The surface considered here belongs to an excisionase-family DNA binding domain protein from Sulfobacillus thermosulfidooxidans. It is built from helices bearing leucines, aromatic rings and a few charged side chains, bordered by loops and the C-terminal tail.

Target sequence: MANTTKDYYTVTDVAELLAISPDTVRRLLANGQMPGVKISPRIWRIPVAAFQTWLTDRGNQEGKAL

The binder is a nanobody of 124 residues, with three variable loops called CDR1, CDR2 and CDR3.

Starting sequence: QVQLVESVGGLVQPGDSLRLSCAASGPTGRIVAMAWFRQVPGKEREFVSHISVLGGTKYADSVEGRFTISRDSAKRTVYLQMNTLAPEDTAAYYCAALEFVVVGGRLGFRPKSWGQGTLVTVSS

Predicted structure:
């Protein structure tokens, strides 16, 4: 059964959303600053629910600064 | 709701520059990007630029290379530097605070709050 797009996002999906480079997304993932699961040496999967929570928390942290 | 107040726009000549600012006050906790839109009377409001919470920027093709979005997080202010203005840039400019959304499984931003708009007129 093919997994749906609702289970995870790719590095490319996140990079396009946030208008940052894929390399920047990979660094955030590798440093533990963005939630993700490394399924192979060069492939990340970014779980939908974890990413949404993380982005909301990141926005809350920046709320005083925006 | 976050409240957004744009600076006063202006009347300028073709080729001139103008800088708009947008000051945010109130709760901004769910805001993950700030944006500028513009609207010519009789047309739909169109995207101009946004800057995400991570500092990434995006521009409409029509303004890329001429306009620059930036922010000063300490002042809770977003700027739009508009260079090489042309008559087709005449519009009401709106600041918007964007929230994260997922529609049909696709990631995106959606305006949550809008400023009241400021008029920029570039004479011909």
């Amino acid at each position: 059964m093919a997994n749906t797009t609702k289970d995870y996002y790719t590095v490319t999906d996140v990079a396009e959303l946030l208008a940052i480079s894929p390399d920047t997304v990979r660094r955030l993932l590798a440093n533990g600053q963005m939630p993700g699961v490394k399924i192979s040496p060069r492939i990340w999967r970014i779980p939908v629910a974890a990413f949404q929570t993380w982005l909301t928390d990141r926005g809350n942290q920046e709320g005083k600064a925006l | 709701q976050v409240q957004l107040v744009e600076s006063v726009g202006g009347l300028v000549q073709p080729g001139d520059s103008l800088r708009l600012s947008c000051a945010a006050s109130g709760p901004t906790g769910r805001i993950v990007a700030m944006a500028w839109f513009r609207q010519v009377p009789g047309k739909e409001r169109e995207f101009v630029s946004h800057i995400s919470v991570l500092g990434g920027t995006k521009y409409a093709d029509s303004v890329e290379g001429r306009f620059t979005i930036s922010r000063d997080s300490a002042k809770r202010t977003v700027y739009l530097q508009m260079n090489t203005l042309a008559p087709e840039d005449t519009a009401a400019y709106y600041c918007a605070a964007l929230e994260f959304v997922v529609v049909g499984g696709r990631l995106g931003f959606r305006p949550k709050s809008w400023g009241q708009g400021t008029l920029v007129t570039v004479s011909s």

Residues are numbered sequentially along each chain, not by an antibody scheme. Every structure and every effect on binding is a computational judgment rather than a measurement. Each variant is made from, and compared with, the parent sequence, meaning the best design up to that point. The starting nanobody cannot be placed reliably on the target.

The first variant changes valine 102 to isoleucine in CDR3, where the valine has no assignable partner. The binder with this mutation should bind less avidly than the parent sequence. Its placement stays uncertain, so no contact explains the cost of one extra methylene group.

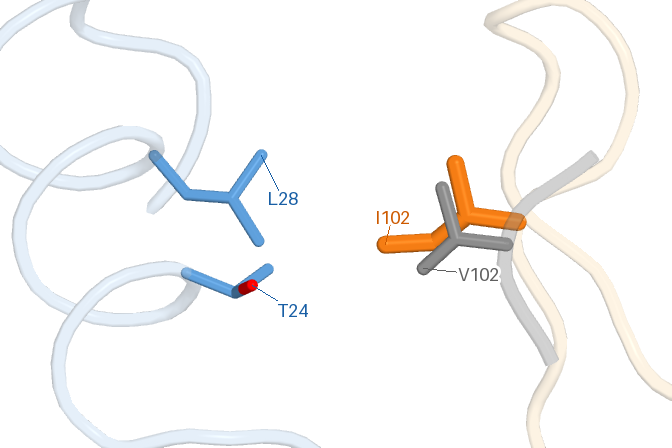
Valine 102 to isoleucine, with the parent overlaid on the new pose, shows the old side chain in gray, the new in orange, and target Thr24 and Leu28 in blue. These views use one predicted model apiece and draw its polar contacts as dashes; the text counts only contacts that most of the models share.

The next variant pairs threonine 28 to isoleucine in CDR1 with glycine 108 to aspartate in CDR3, both without established contacts. The pair makes for a worse predicted binder. No dependable binding geometry emerges, and the added hydrophobic group cannot be judged apart from the added charge.

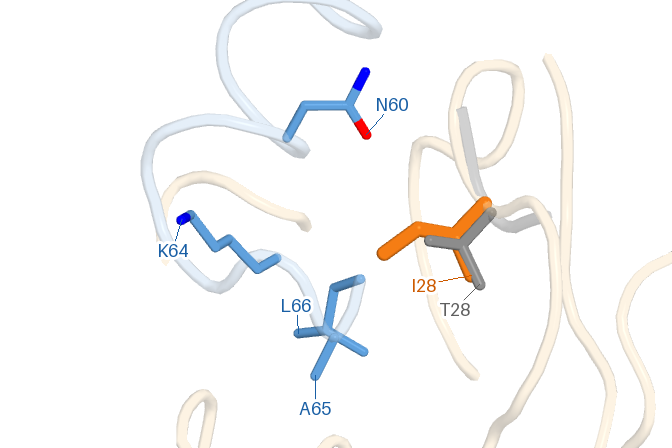
Threonine 28 to isoleucine appears in an overlay near target Asn60, Lys64, Ala65 and Leu66.

Isoleucine 31 to tyrosine and valine 32 to arginine in CDR1 accompany glycine 56 to phenylalanine in CDR2, again with no known partners. Computed binding places this variant below the parent sequence. All three residues grow, but without a trustworthy complex the cause remains open.

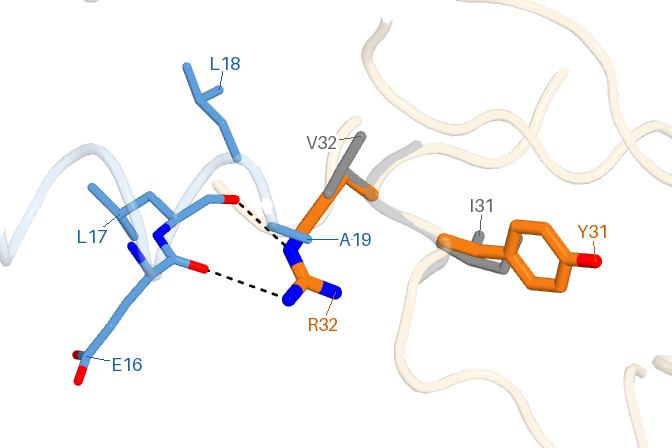
Valine 32 to arginine and isoleucine 31 to tyrosine appear in an overlay beside target Glu16 through Ala19.

Leucine 107 to proline and phenylalanine 109 to leucine alter two CDR3 residues whose contacts are likewise undefined. Their predicted effect is to boost binding greatly, and both enter the parent sequence. The nanobody now settles on the target, with Pro107 against target Tyr9, Asp13 and Leu17, and Leu109 also on Leu17. Proline restricts the backbone and may hold the loop in a fitting shape, although this variant does not separate the two contributions.

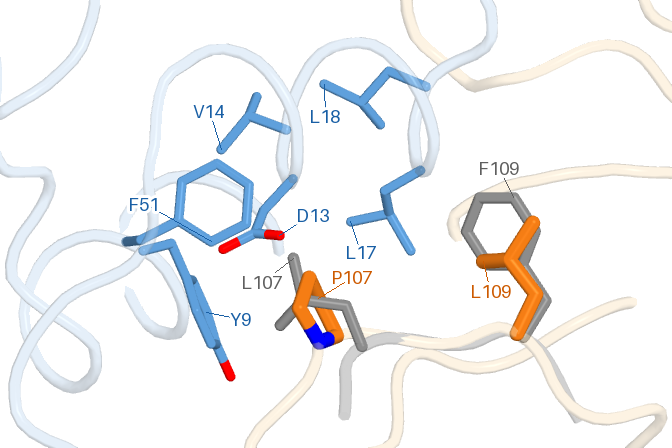
Leucine 107 to proline and phenylalanine 109 to leucine are shown with target Tyr9, Asp13, Leu17 and Leu18.

Proline 107 to tyrosine and glycine 108 to isoleucine replace that proline and a neighbor that grazes target Leu17. Incorporating them is expected to reduce affinity sharply. The complex again becomes uncertain. Proline and glycine both suit tight turns, so two bulky replacements may disrupt the bend of CDR3.

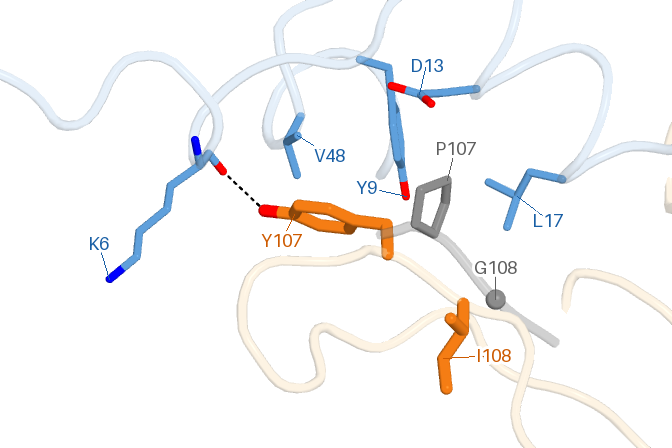
Proline 107 to tyrosine and glycine 108 to isoleucine are shown with target Lys6, Tyr9, Asp13 and Leu17.

Glycine 105 to isoleucine adds a side chain where CDR3 brushes target Lys6 and Tyr9. Predicted binding is improved, and the mutation is carried forward. Ile105 only skims Tyr9 in this model, so direct contact explains little. Its branched side chain may instead limit the flexibility of the loop.

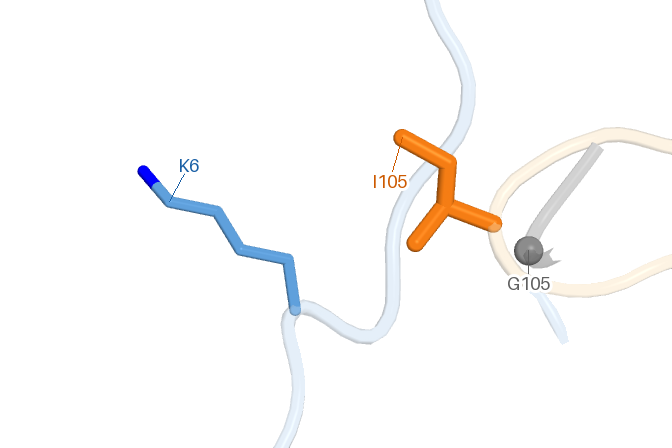
Glycine 105 to isoleucine is shown beside target Lys6.

In CDR2, leucine 54 to methionine is combined with glycine 56 to alanine. Leu54 rests against target Leu18, Ile20, Trp54 and Arg58, while Gly56 lightly meets target Leu18, Ala19 and Ile20. This binder should bind far less avidly than the parent sequence. It adopts a different orientation, with Met54 on target Tyr9, Leu17, Phe51 and Gln52, and Ala56 near target Gln52 and Thr56. Methionine thus takes over surface that CDR3 occupies in the parent, which suggests that the original fit is disrupted.

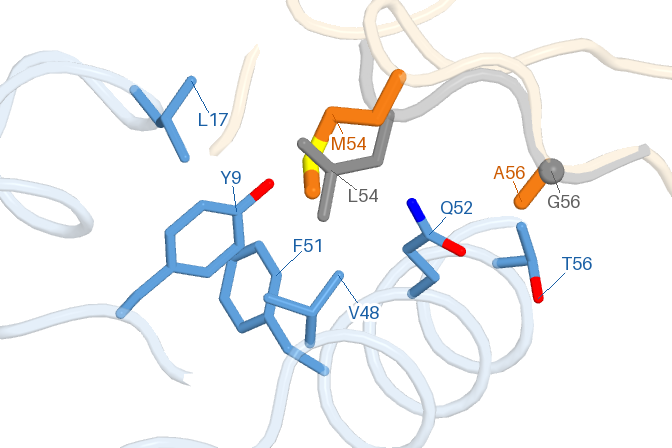
Leucine 54 to methionine and glycine 56 to alanine appear in an overlay with target Tyr9, Leu17, Phe51 and Gln52.

Leucine 54 to methionine recurs with glycine 108 to tyrosine, replacing the same leucine and the glycine at the edge of target Leu17. Together they make for a much worse predicted binder. Met54 keeps target Leu18, Ile20 and Trp54 but loses Arg58, Tyr108 gains no packing, and binder Arg71 leaves target Leu66. Methionine is a suspect common to both of these variants, but it is never tested alone.

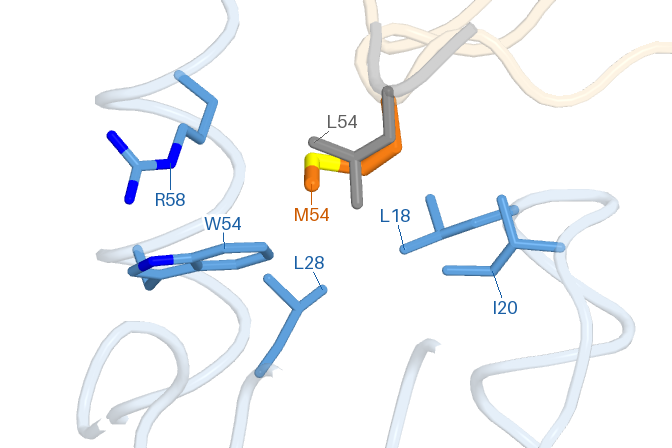
Leucine 54 to methionine is shown among target Leu18, Ile20, Trp54 and Arg58.

Leucine 54 to glutamate puts a charge into that largely hydrophobic contact. The prediction places it about level with the parent sequence, which keeps leucine. Glu54 still lies against target Leu18 and Ile20, gives up target Trp54, and forms a salt bridge with target Arg58. The ion pair plausibly offsets the lost packing.

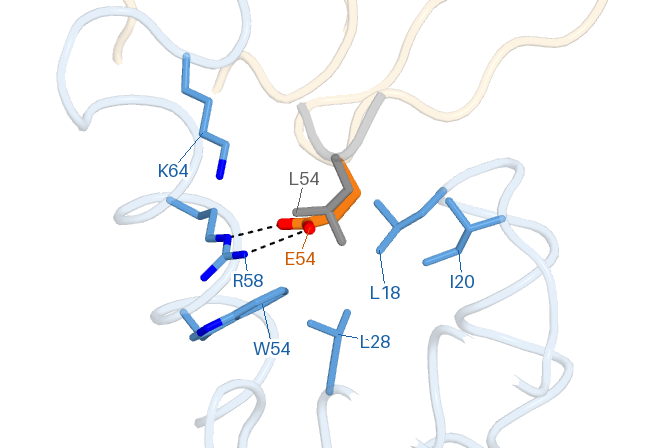
Leucine 54 to glutamate is shown among target Leu18, Ile20, Trp54 and Arg58.

Serine 52 to asparagine in CDR2 joins proline 107 to leucine and leucine 109 to phenylalanine. Ser52 hydrogen bonds to the backbone of target Leu18, and the two CDR3 residues share target Leu17. The modelled effect is to reduce binding greatly. Asn52 keeps the hydrogen bond, but Leu107 loses target Asp13 and Phe109 makes only glancing contacts. The salt bridge from binder Arg106 to Asp13 also disappears. These CDR3 losses probably outweigh new contacts from binder Lys58 to target Glu16 and Ala19.

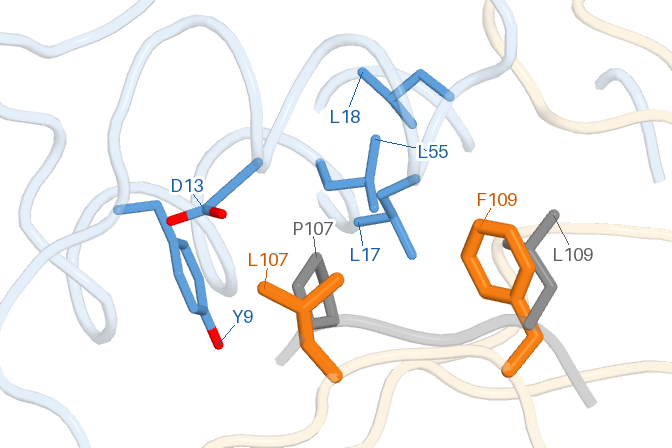
Proline 107 to leucine and leucine 109 to phenylalanine are shown with target Tyr9, Asp13, Leu17 and Leu55.

Lysine 58 to isoleucine changes a CDR2 residue that just reaches target Ala19. Incorporating it is predicted to reduce affinity. Ile58 makes the same marginal contact, while binder Arg76 loses its packing against target Leu66. A hydrophobic side chain may be a poor exchange for lysine where so little of it meets the target.

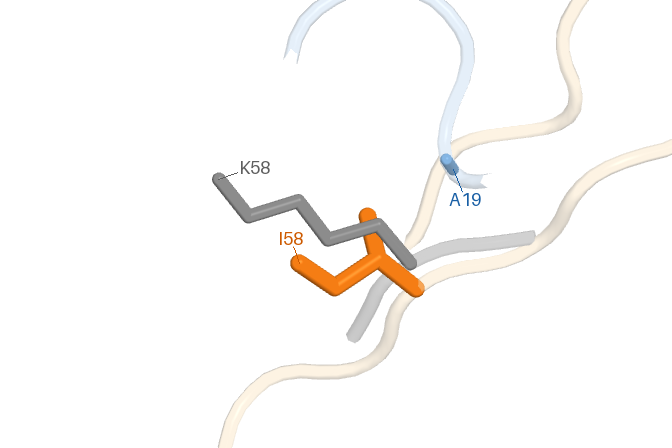
Lysine 58 to isoleucine is shown beside target Ala19.

Isoleucine 31 to leucine, threonine 57 to valine and phenylalanine 100 to asparagine alter one position in each CDR. The first two residues graze target Gly59 and Ala19 respectively, whereas Phe100 lies against target Tyr9, Leu17, Phe51, Gln52 and Leu55. Computed binding is impaired. Leu31 and Val57 stay peripheral, and Asn100 retains only Leu55. A small polar amide on this hydrophobic patch is the likeliest cause, though it is not isolated.

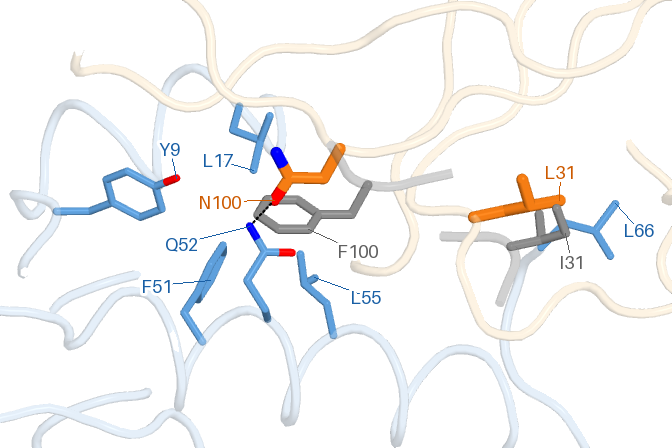
Phenylalanine 100 to asparagine and isoleucine 31 to leucine are shown with target Leu17, Phe51, Leu55 and Leu66.

Arginine 30 to asparagine in CDR1 is combined with leucine 54 to glutamate and phenylalanine 100 to leucine. Arg30 leans on target Thr56, and the other two occupy the patches already described. This binder should bind more avidly, and all three mutations join the parent sequence. Asn30 scarcely reaches Thr56, Glu54 pairs with target Arg58, and Leu100 covers target Leu17, Phe51, Gln52 and Leu55. Binder Thr28 and Val53 gain packing on target Asn60 and Leu55 respectively, so CDR1 and CDR2 may settle more snugly.

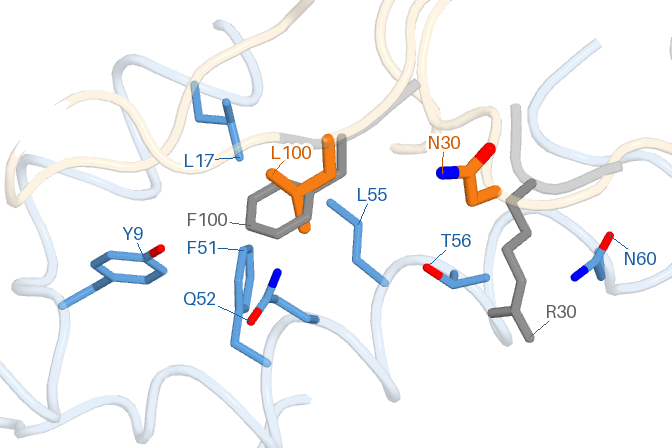
Phenylalanine 100 to leucine and arginine 30 to asparagine are shown with target Phe51, Leu55, Thr56 and Asn60.

Proline 107 to leucine, now alone, removes the ring that sits on target Tyr9, Asp13 and Leu17. It makes for a far worse predicted binder. The nanobody no longer has a reliable placement. Since leucine is also hydrophobic, the compact shape or backbone constraint of proline is probably what matters.

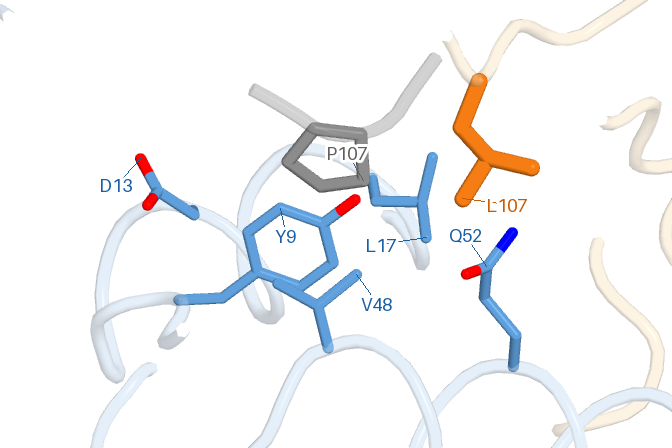
Proline 107 to leucine is laid onto the parent pose near target Tyr9, Asp13 and Leu17.

Leucine 100 to phenylalanine restores the ring at the position facing target Leu17, Phe51, Gln52 and Leu55. Modelling places it about level with the parent sequence, so leucine stays. Phe100 adds target Tyr9, but binder Val53 and Glu54 each lose some packing. Either hydrophobic side chain appears adequate. Because glutamate 54 alone is also neutral, the earlier triple gain may come from Asn30 or from the combination.

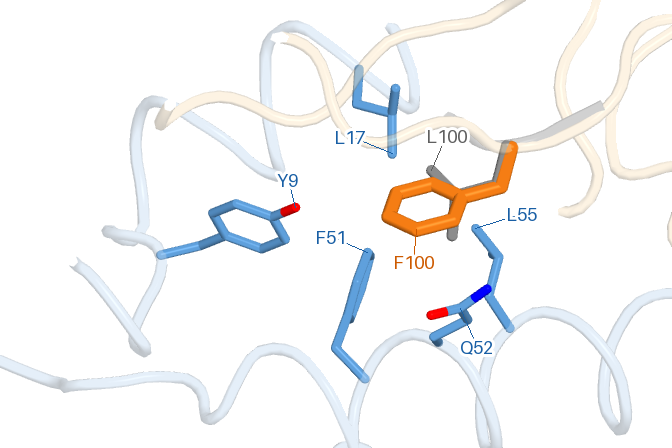
Leucine 100 to phenylalanine is shown with target Tyr9, Leu17, Phe51, Gln52 and Leu55.

Methionine 34 to leucine, valine 53 to tryptophan and isoleucine 105 to histidine span the three CDRs. In this parent, Met34 contacts target Leu66, Ile105 contacts target Lys6, and Val53 nestles among target Leu55, Arg58, Gly59, Lys64 and Ala65. The expected effect is a large reduction in binding. Leu34 has no stable partner, Trp53 meets only target Gly59 and Glu62, and His105 brushes target Tyr9. Binder Arg71 also loses its hydrogen bond to the target tail. Tryptophan may be too large for the valine's niche, although all three mutations shed contacts.

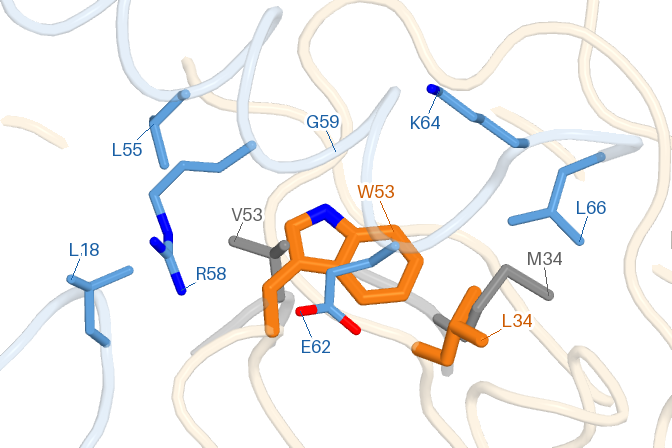
Valine 53 to tryptophan and methionine 34 to leucine are shown with target Leu55, Gly59, Glu62 and Leu66.

Isoleucine 31 to tryptophan enlarges a CDR1 residue in light contact with target Gly59, Ala65 and Leu66. Incorporating it is predicted to reduce affinity greatly. Trp31 presses against Gly59 and Leu66, and some contacts form elsewhere, but binder Ala24 loses Leu66, and binder Thr28 and Gly29 lose their packing and hydrogen bond to target Asn60. The indole seems to win its contacts by displacing more useful ones.

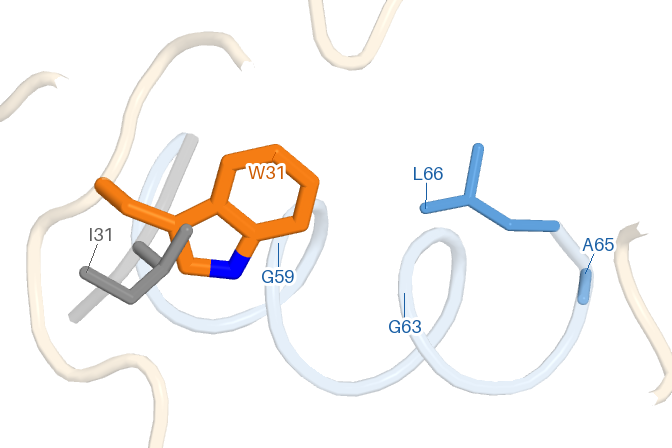
Isoleucine 31 to tryptophan is shown with target Gly59, Gly63, Ala65 and Leu66.

The best design overall carries arginine 30 to asparagine, leucine 54 to glutamate, phenylalanine 100 to leucine, glycine 105 to isoleucine, leucine 107 to proline and phenylalanine 109 to leucine. It is predicted to bind far better than the start, with moderate confidence in the modelled interface.

Final sequence: QVQLVESVGGLVQPGDSLRLSCAASGPTGNIVAMAWFRQVPGKEREFVSHISVEGGTKYADSVEGRFTISRDSAKRTVYLQMNTLAPEDTAAYYCAALELVVVGIRPGLRPKSWGQGTLVTVSS

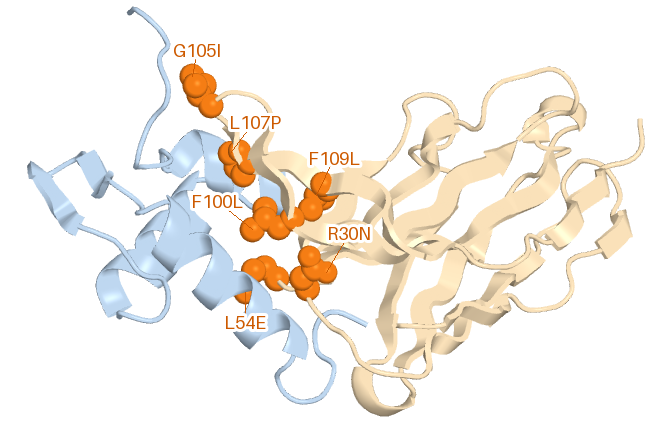
The final complex shows the target in pale blue and the binder in pale orange, with side chains that differ from the start as orange spheres.

The predictions favor a binder whose CDR3 fits closely around target Leu17. Proline at binder position 107 is the clearest preference, accompanied by Leu109, Ile105 and a salt bridge from Arg106 to target Asp13. Position 100 suits a hydrophobic side chain, leucine or phenylalanine, against target Phe51 and Leu55. In CDR2, Ser52 bonds to the target backbone, compact Val53 fits between helix and tail, and position 54 accepts either leucine for packing or glutamate for pairing with target Arg58. Binder Thr28 and Gly29 hold target Asn60, while binder Ala24, Met34 and Arg71 gather around target Leu66.

The predictions disfavor replacing binder Pro107, placing tryptophan at position 31, and putting isoleucine at 58. With less certainty, because these mutations come only in combinations, they also disfavor tryptophan at 53, methionine at 54, asparagine at 100, and replacing the glycines at 56 and 108.